Interviewer: The target is a DUF5615 domain-containing protein from Aurantimonadaceae, possibly just one domain of it, and the binder is a 77-residue minibinder.

The target sequence: MVPLNALLDENLAARLATALRHHGCDVLPFPKAWKGTKNGRLLARMSEDGTGCLITTDKNLTYQQTVNGEDVCVIVLPSPRFGDLEPIIANITDALRVIEAGTVISIDADGRFGVHMPKKK

The starting binder: SEREATIAALRRVRGRLRANLGMTKLEIQVLLVDLWNNHPLSRPLVRAYAAANPPESEAARTLIRLISEEIEELRRQ

Here is the predicted structure of the unmutated complex.
Amino acid sequence: MVPLNALLDENLAARLATALRHHGCDVLPFPKAWKGTKNGRLLARMSEDGTGCLITTDKNLTYQQTVNGEDVCVIVLPSPRFGDLEPIIANITDALRVIEAGTVISIDADGRFGVHMPKKK
Amino acid sequence: SEREATIAALRRVRGRLRANLGMTKLEIQVLLVDLWNNHPLSRPLVRAYAAANPPESEAARTLIRLISEEIEELRRQ
Repeated sequence: MVPLNALLDENLAARLATALRHHGCDVLPFPKAWKGTKNGRLLARMSEDGTGCLITTDKNLTYQQTVNGEDVCVIVLPSPRFGDLEPIIANITDALRVIEAGTVISIDADGRFGVHMPKKK
Repeated sequence: SEREATIAALRRVRGRLRANLGMTKLEIQVLLVDLWNNHPLSRPLVRAYAAANPPESEAARTLIRLISEEIEELRRQ
């Protein structure tokens, strides 16, 4: 596991970035050139750039496309709303610490983890 | 008790690792997530393994050592 640079999906509350930074997470500014890039294209750009983890609410990433980015991780949150996420901030930071490259961890409202392995060819 | 159940779960994971020292880091991750969800008292162990971030070739041995240390710590409580 890598203590990771994290990129927050554009629809997540700015307060989440602040809270994660207070817990020691390295939350990166979203690159302007990447604005509007979604799904596998975003993950491919992150892998090329060495950016380690996408934090998102897009539950479809657990099922639709391989994360095949090899060294990029995805954390799927239960809600975009900071009020729902505030009780589980520590669980989110722990997920960043434990996730292996190329995997997706989903976190439910109670802070429980689900692991989703990358699809093979 | 919760402590005893956690120690039992840690012993089961350690036994699986001892039986397969070549267990991959991805296979280990599945075991660690199960510990995280079902045995909150094991969470310091999971954090310690993540911080150690061992290479694939050392992952099982590292986790065995950390589990043994955590069992000892839980017994002191």

Where do they meet?

Designer: The binder's second and third helices lie across a target helix bearing D94 and V98, a strand bearing F113 and V115, and loop residues including E100 and M117. All structures and outcomes here are model predictions, so experiments might show something different. Each variant is compared with the reference, the leading design at that point.

Interviewer: What does L26F/N53Q do to the starting binder?

Designer: The predicted effect is neutral, so the reference stays. In helix 2, L26 rests against the target's E100 and M117, while phenylalanine reaches T103, V115, H116 and M117. Loop residue 53 gives up the target's M1 and only grazes P3. Wider contact at one position may offset a loss at the other.

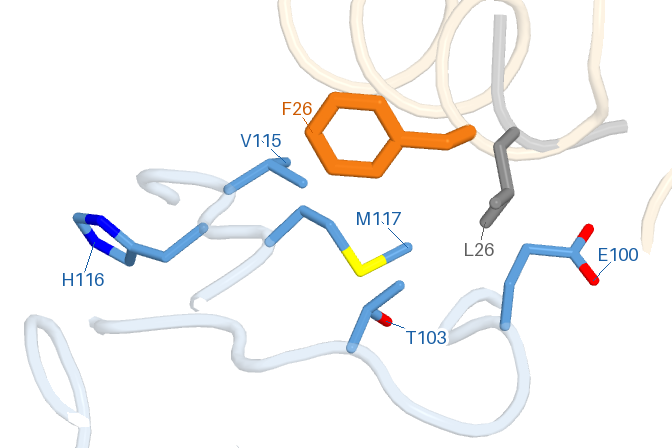
L26F beside target E100, T103, V115, H116 and M117, with the old side chain gray, the new one orange and target residues blue. In every panel, a dashed line is a polar contact in that particular model; only those that persist from model to model count as bonds in the text.

Interviewer: And K25R/N38Q?

Designer: The predicted effect is strongly positive, making this the reference. Both edits sit in helix 2. K25 already touches the target's E100, but arginine adds a salt bridge. N38 brushes target R112, whereas glutamine has no lasting contact. Binder W36 also gains a hydrogen bond to D94, and L32 reaches V98. Charge pairing plausibly helps, though neither edit is isolated.

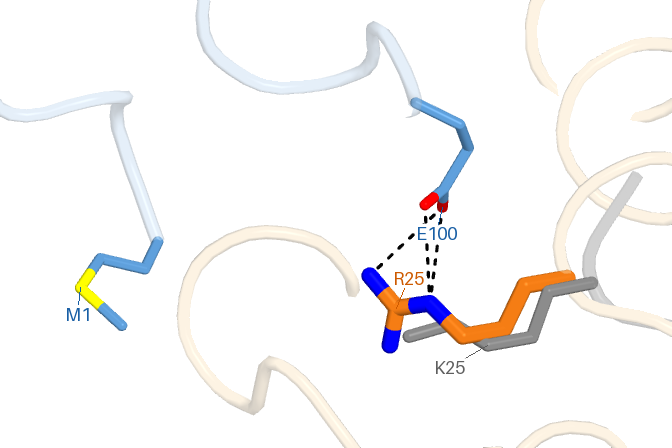
K25R with target M1 and E100.

Interviewer: What about N37S?

Designer: Its predicted effect is strongly negative. In helix 2, N37 lies against the target's R112 and F113, hydrogen-bonding to R112 through its own backbone and also to the backbone of F113. With serine, the binder cannot be placed reliably. The shorter side chain probably fails to reach the strand.

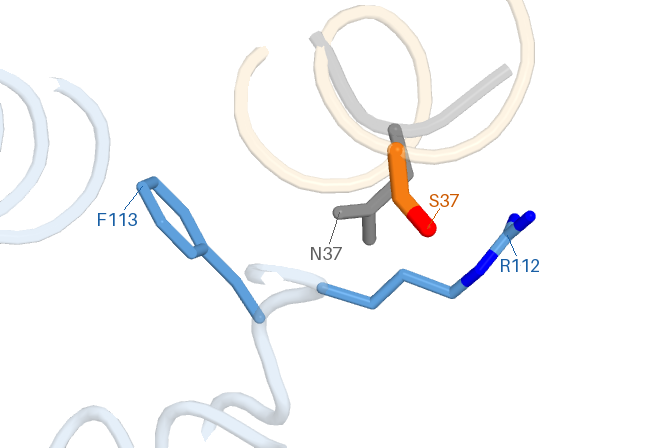
N37S with target R112 and F113.

Interviewer: How does L26F fare alone?

Designer: On this reference, the predicted effect is strongly negative. The ring again trades target E100 for T103, V115 and H116, but binder V30 loses M117 and L32 loses V98. Its bulk may displace the helix, although the contacts don't explain why the earlier pair is tolerated.

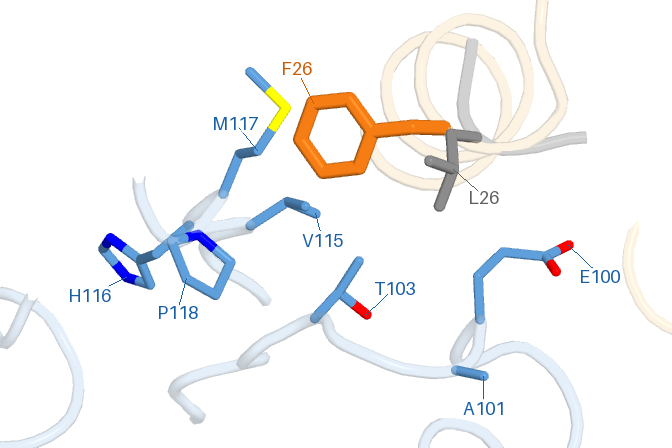
L26F among target residues including E100, T103, V115, H116 and M117.

Interviewer: What happens with V33A?

Designer: It has a large negative predicted effect. V33, in helix 2, covers the target's hydrophobic F113 and V115, and alanine reaches only F113. Hydrogen bonds from binder Q29 to T103 and W36 to D94 also disappear, suggesting that valine helps seat the whole helix.

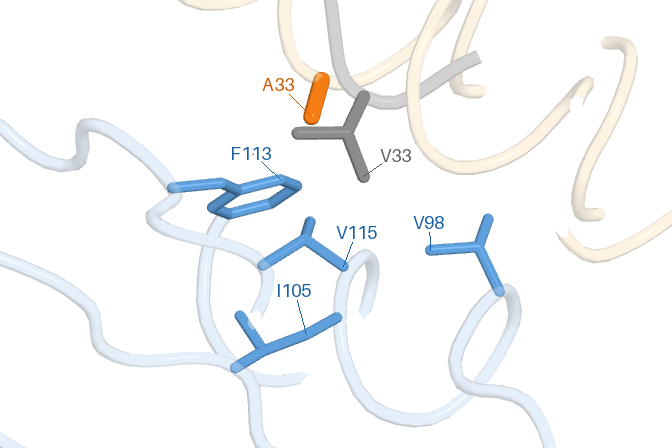
V33A with target V98, I105, F113 and V115.

Interviewer: And L26R?

Designer: The predicted effect is positive, and the edit is carried forward. Arginine keeps leucine's contacts with target E100 and M117, adds T103, and hydrogen-bonds to the backbone of A101. A long chain with a polar tip seems to suit this loop, despite the nearby positive charge of target K120.

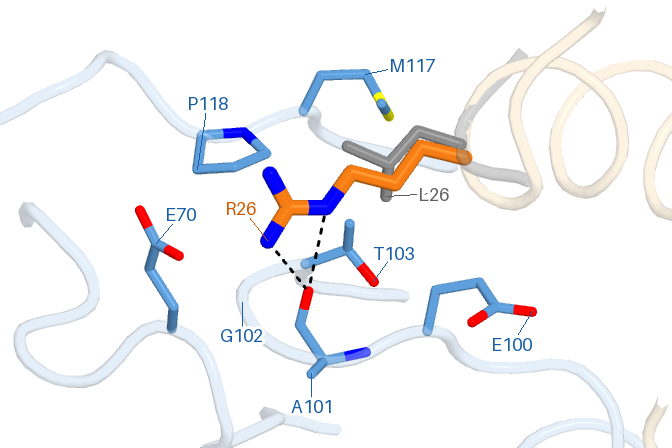
L26R with target residues including E100, A101, T103 and M117.

Interviewer: What comes of R47Q/A50S, in helix 3?

Designer: A strongly negative predicted effect. R47 forms a salt bridge with the target's D94, and A50 sits against R97. The variant has no dependable docking arrangement. Losing the charge pair is a plausible cause, but the more polar serine could contribute.

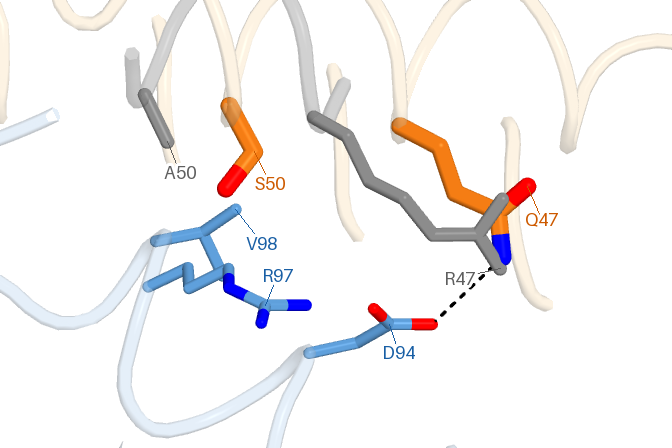
R47Q and A50S with target D94, R97 and V98.

Interviewer: How about V33L?

Designer: The predicted effect is negative by a wide margin. Leucine keeps target F113 and V115 and adds V98 and I105, yet binder L32 and V46 both lose V98. The larger residue may prop the surfaces apart. Together with V33A, this suggests a space fitted closely to valine.

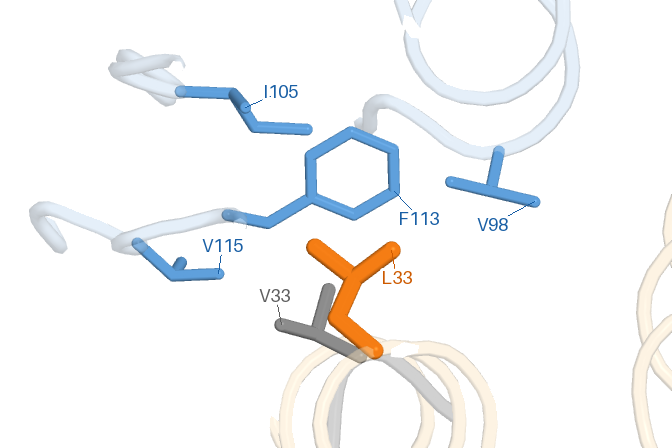
V33L with target V98, I105, F113 and V115.

Interviewer: What does Q29E/V30R/R47K do?

Designer: Its predicted effect is strongly negative. In helix 2, Q29 hydrogen-bonds to target T103 and the E100 backbone, and V30 touches M117; in helix 3, R47 pairs with D94. The variant's position is too uncertain to read contacts. Glutamate near E100 could be repelled, but any of the edits might be responsible.

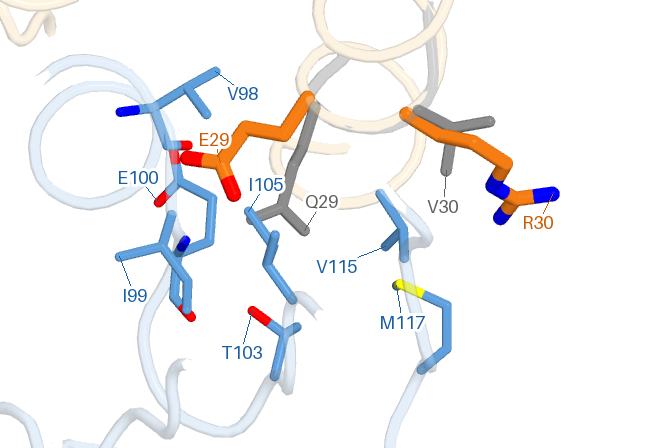
Q29E and V30R, laid onto the earlier design's pose, with target residues including E100, T103, V115 and M117.

Interviewer: And R47F?

Designer: For this edit, the predicted effect is strongly negative. The ring lies against target D94, R97 and V98 but cannot form the salt bridge, and binder Q29 loses its hydrogen bond to T103. Pairing with D94 apparently outweighs both the extra contact and relief from repulsion by R97.

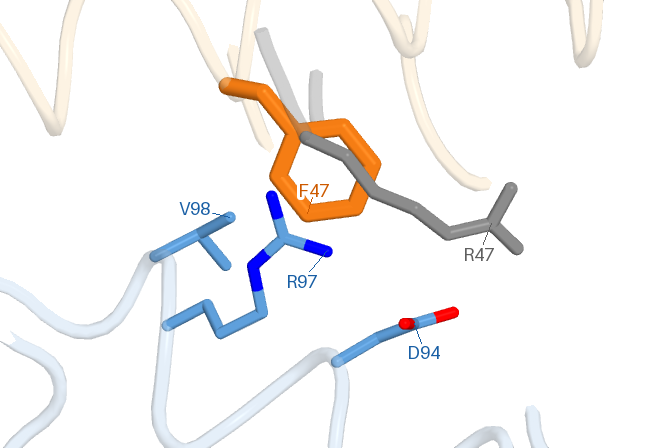
R47F with target D94, R97 and V98.

Interviewer: What about R26W/L32F?

Designer: The predicted effect is negative. Tryptophan retains the hydrogen bond to target A101 but drops T103. F32, in helix 2, touches V98 as leucine does, while binder V46 loses it. The rings may crowd the interface, though their effects can't be separated.

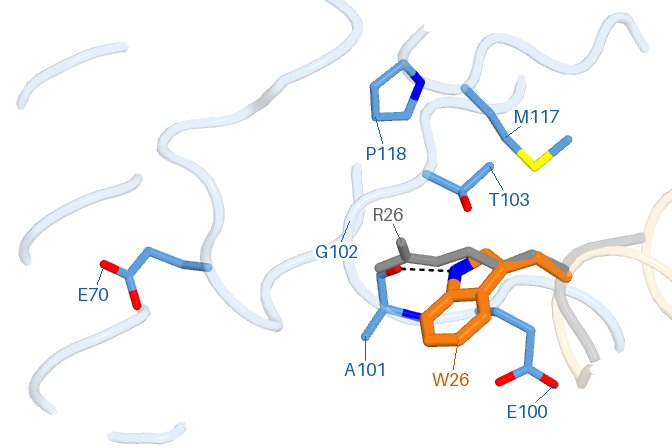
R26W with target residues including E100, A101, T103 and M117.

Interviewer: How does W36Y compare?

Designer: Its predicted effect is neutral, and tryptophan stays. Both helix 2 rings lie against target D94 and F113 and hydrogen-bond to D94. Tyrosine's contact with N91 becomes a hydrogen bond. Either aromatic seems able to serve this partly polar patch.

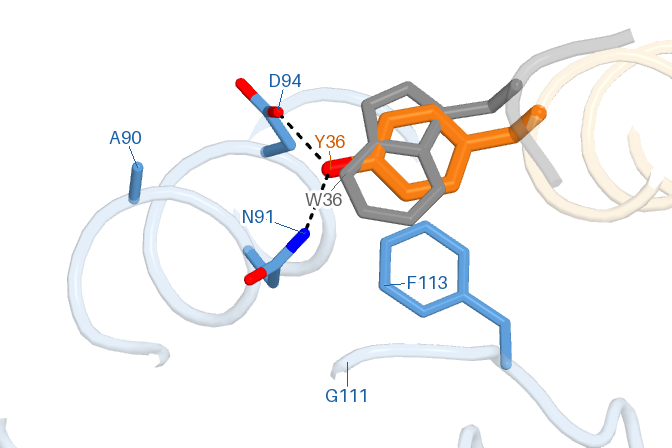
W36Y with target residues including N91, D94 and F113.

Interviewer: And R25L/R26H/Q29L?

Designer: Here the predicted effect is strongly negative. The reference holds the target loop through R25's salt bridge to E100, R26's hydrogen bond to A101, and Q29's bonds to E100 and T103. With all these residues replaced, no binding mode is trustworthy. Perhaps too much polar anchoring goes at once.

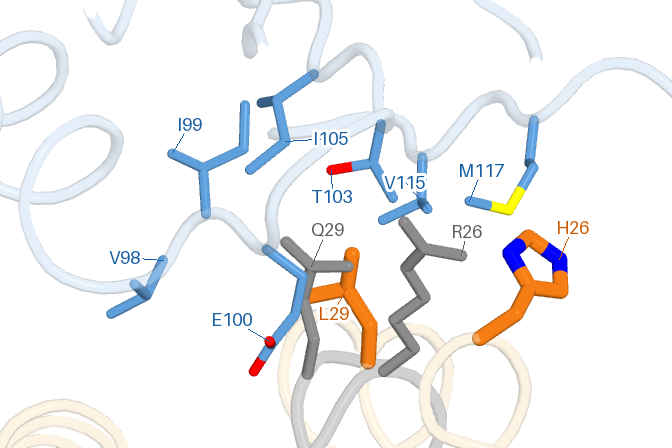
Q29L and R26H with target residues including V98, E100, T103 and M117.

Interviewer: What happens with R25K/Q29L/W36Y?

Designer: The predicted effect is positive, and all three edits enter the reference. Lysine keeps the salt bridge to target E100. L29 exchanges glutamine's hydrogen bonds for contact with hydrophobic V98 and V115, and Y36 bonds to N91 and D94. Binder A50 gains V98 as L32 loses it. Since W36Y alone is neutral, leucine's burial is an attractive explanation, but no variant isolates it.

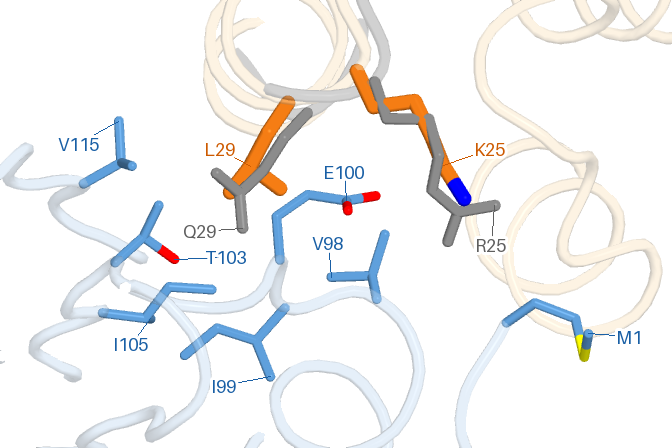
Q29L and R25K with target residues including V98, E100 and V115.

Interviewer: What does K25L/V30A/Y36Q give?

Designer: A large negative predicted effect, with the binder's placement unresolved. Leucine cannot pair with target E100, and glutamine lacks the ring that rests on F113. V30 only skims V115 and M117, so I suspect the other two edits more, without proof.

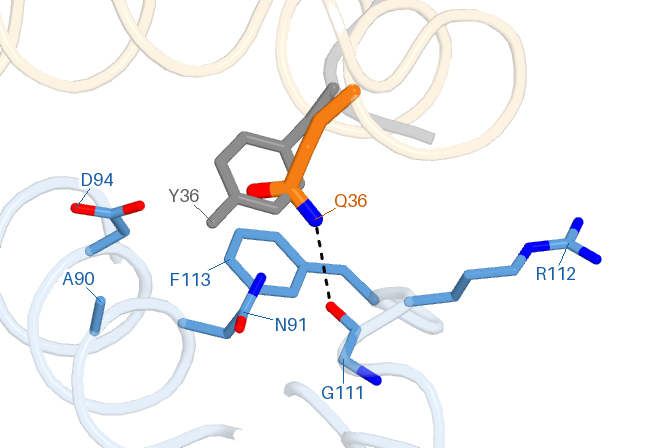
Y36Q with target residues including N91, D94 and F113.

Interviewer: And Y36L/N37M/A50F?

Designer: The predicted effect is strongly negative, and no reliable complex emerges. The edits remove side chains that hydrogen-bond to target N91, D94 and the F113 backbone, and put a ring where A50 fits against R97 and V98. Lost bonds or crowding could each explain it.

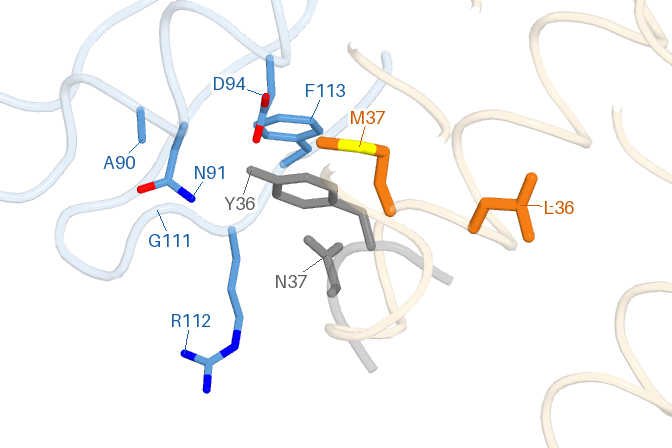
Y36L and N37M, laid onto the earlier design's pose, with target residues including N91, D94, R112 and F113.

Interviewer: How about R26K/L32Y?

Designer: This pair's predicted effect is strongly negative. Lysine touches target E100, T103 and M117 but lacks arginine's hydrogen bond to A101. L32's faint contact with V98 vanishes with tyrosine, and binder A50 loses V98 too. Charge alone may be insufficient at 26, though tyrosine could share the blame.

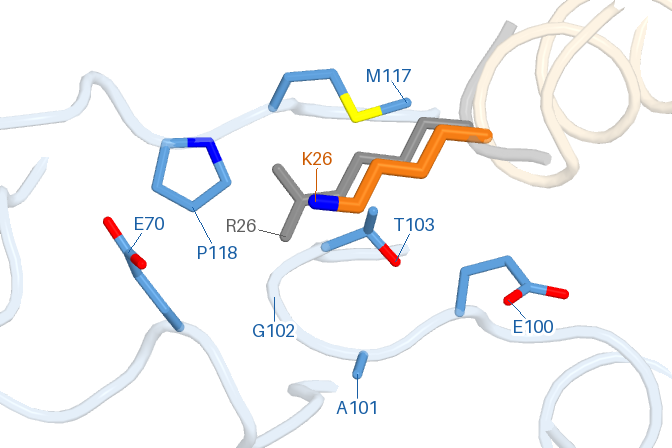
R26K with target residues including E100, A101, T103 and M117.

Interviewer: Which design comes out ahead?

Designer: The one carrying L26R/Q29L/W36Y/N38Q, with position 25 back at lysine. Its predicted effect relative to the start is strongly positive, and its interface is modelled with confidence.

Its sequence: SEREATIAALRRVRGRLRANLGMTKREILVLLVDLYNQHPLSRPLVRAYAAANPPESEAARTLIRLISEEIEELRRQ

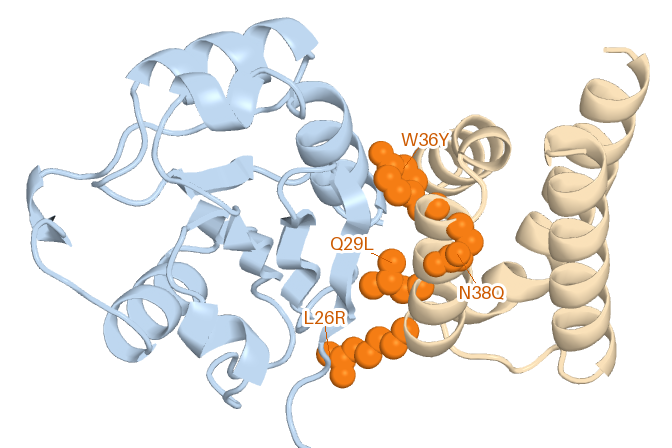
The whole final complex, with the target pale blue, the binder pale orange and side chains that differ from the start as orange spheres.

Interviewer: So what does this target want from a binder?

Designer: The predictions favor a closely fitted hydrophobic center surrounded by polar anchors. In the center, binder V33 covers target F113 and V115, with L29, V46 and A50 around V98. At the rim, they favor lysine or arginine at 25 for E100, arginine at 26 for the A101 backbone, and arginine at 47 for D94. Position 36 suits tyrosine or tryptophan, which can both rest on F113 and bond to D94, while 37 suits asparagine for the strand backbone.

They disfavor shrinking or enlarging V33, shortening N37 and removing the positive charges facing E100 and D94, although the evidence at 25 comes only from combined edits. Rings at 26, 32 or 47 bring no predicted gain, and a side chain that touches more of the target often does so while other binder residues lose their hold.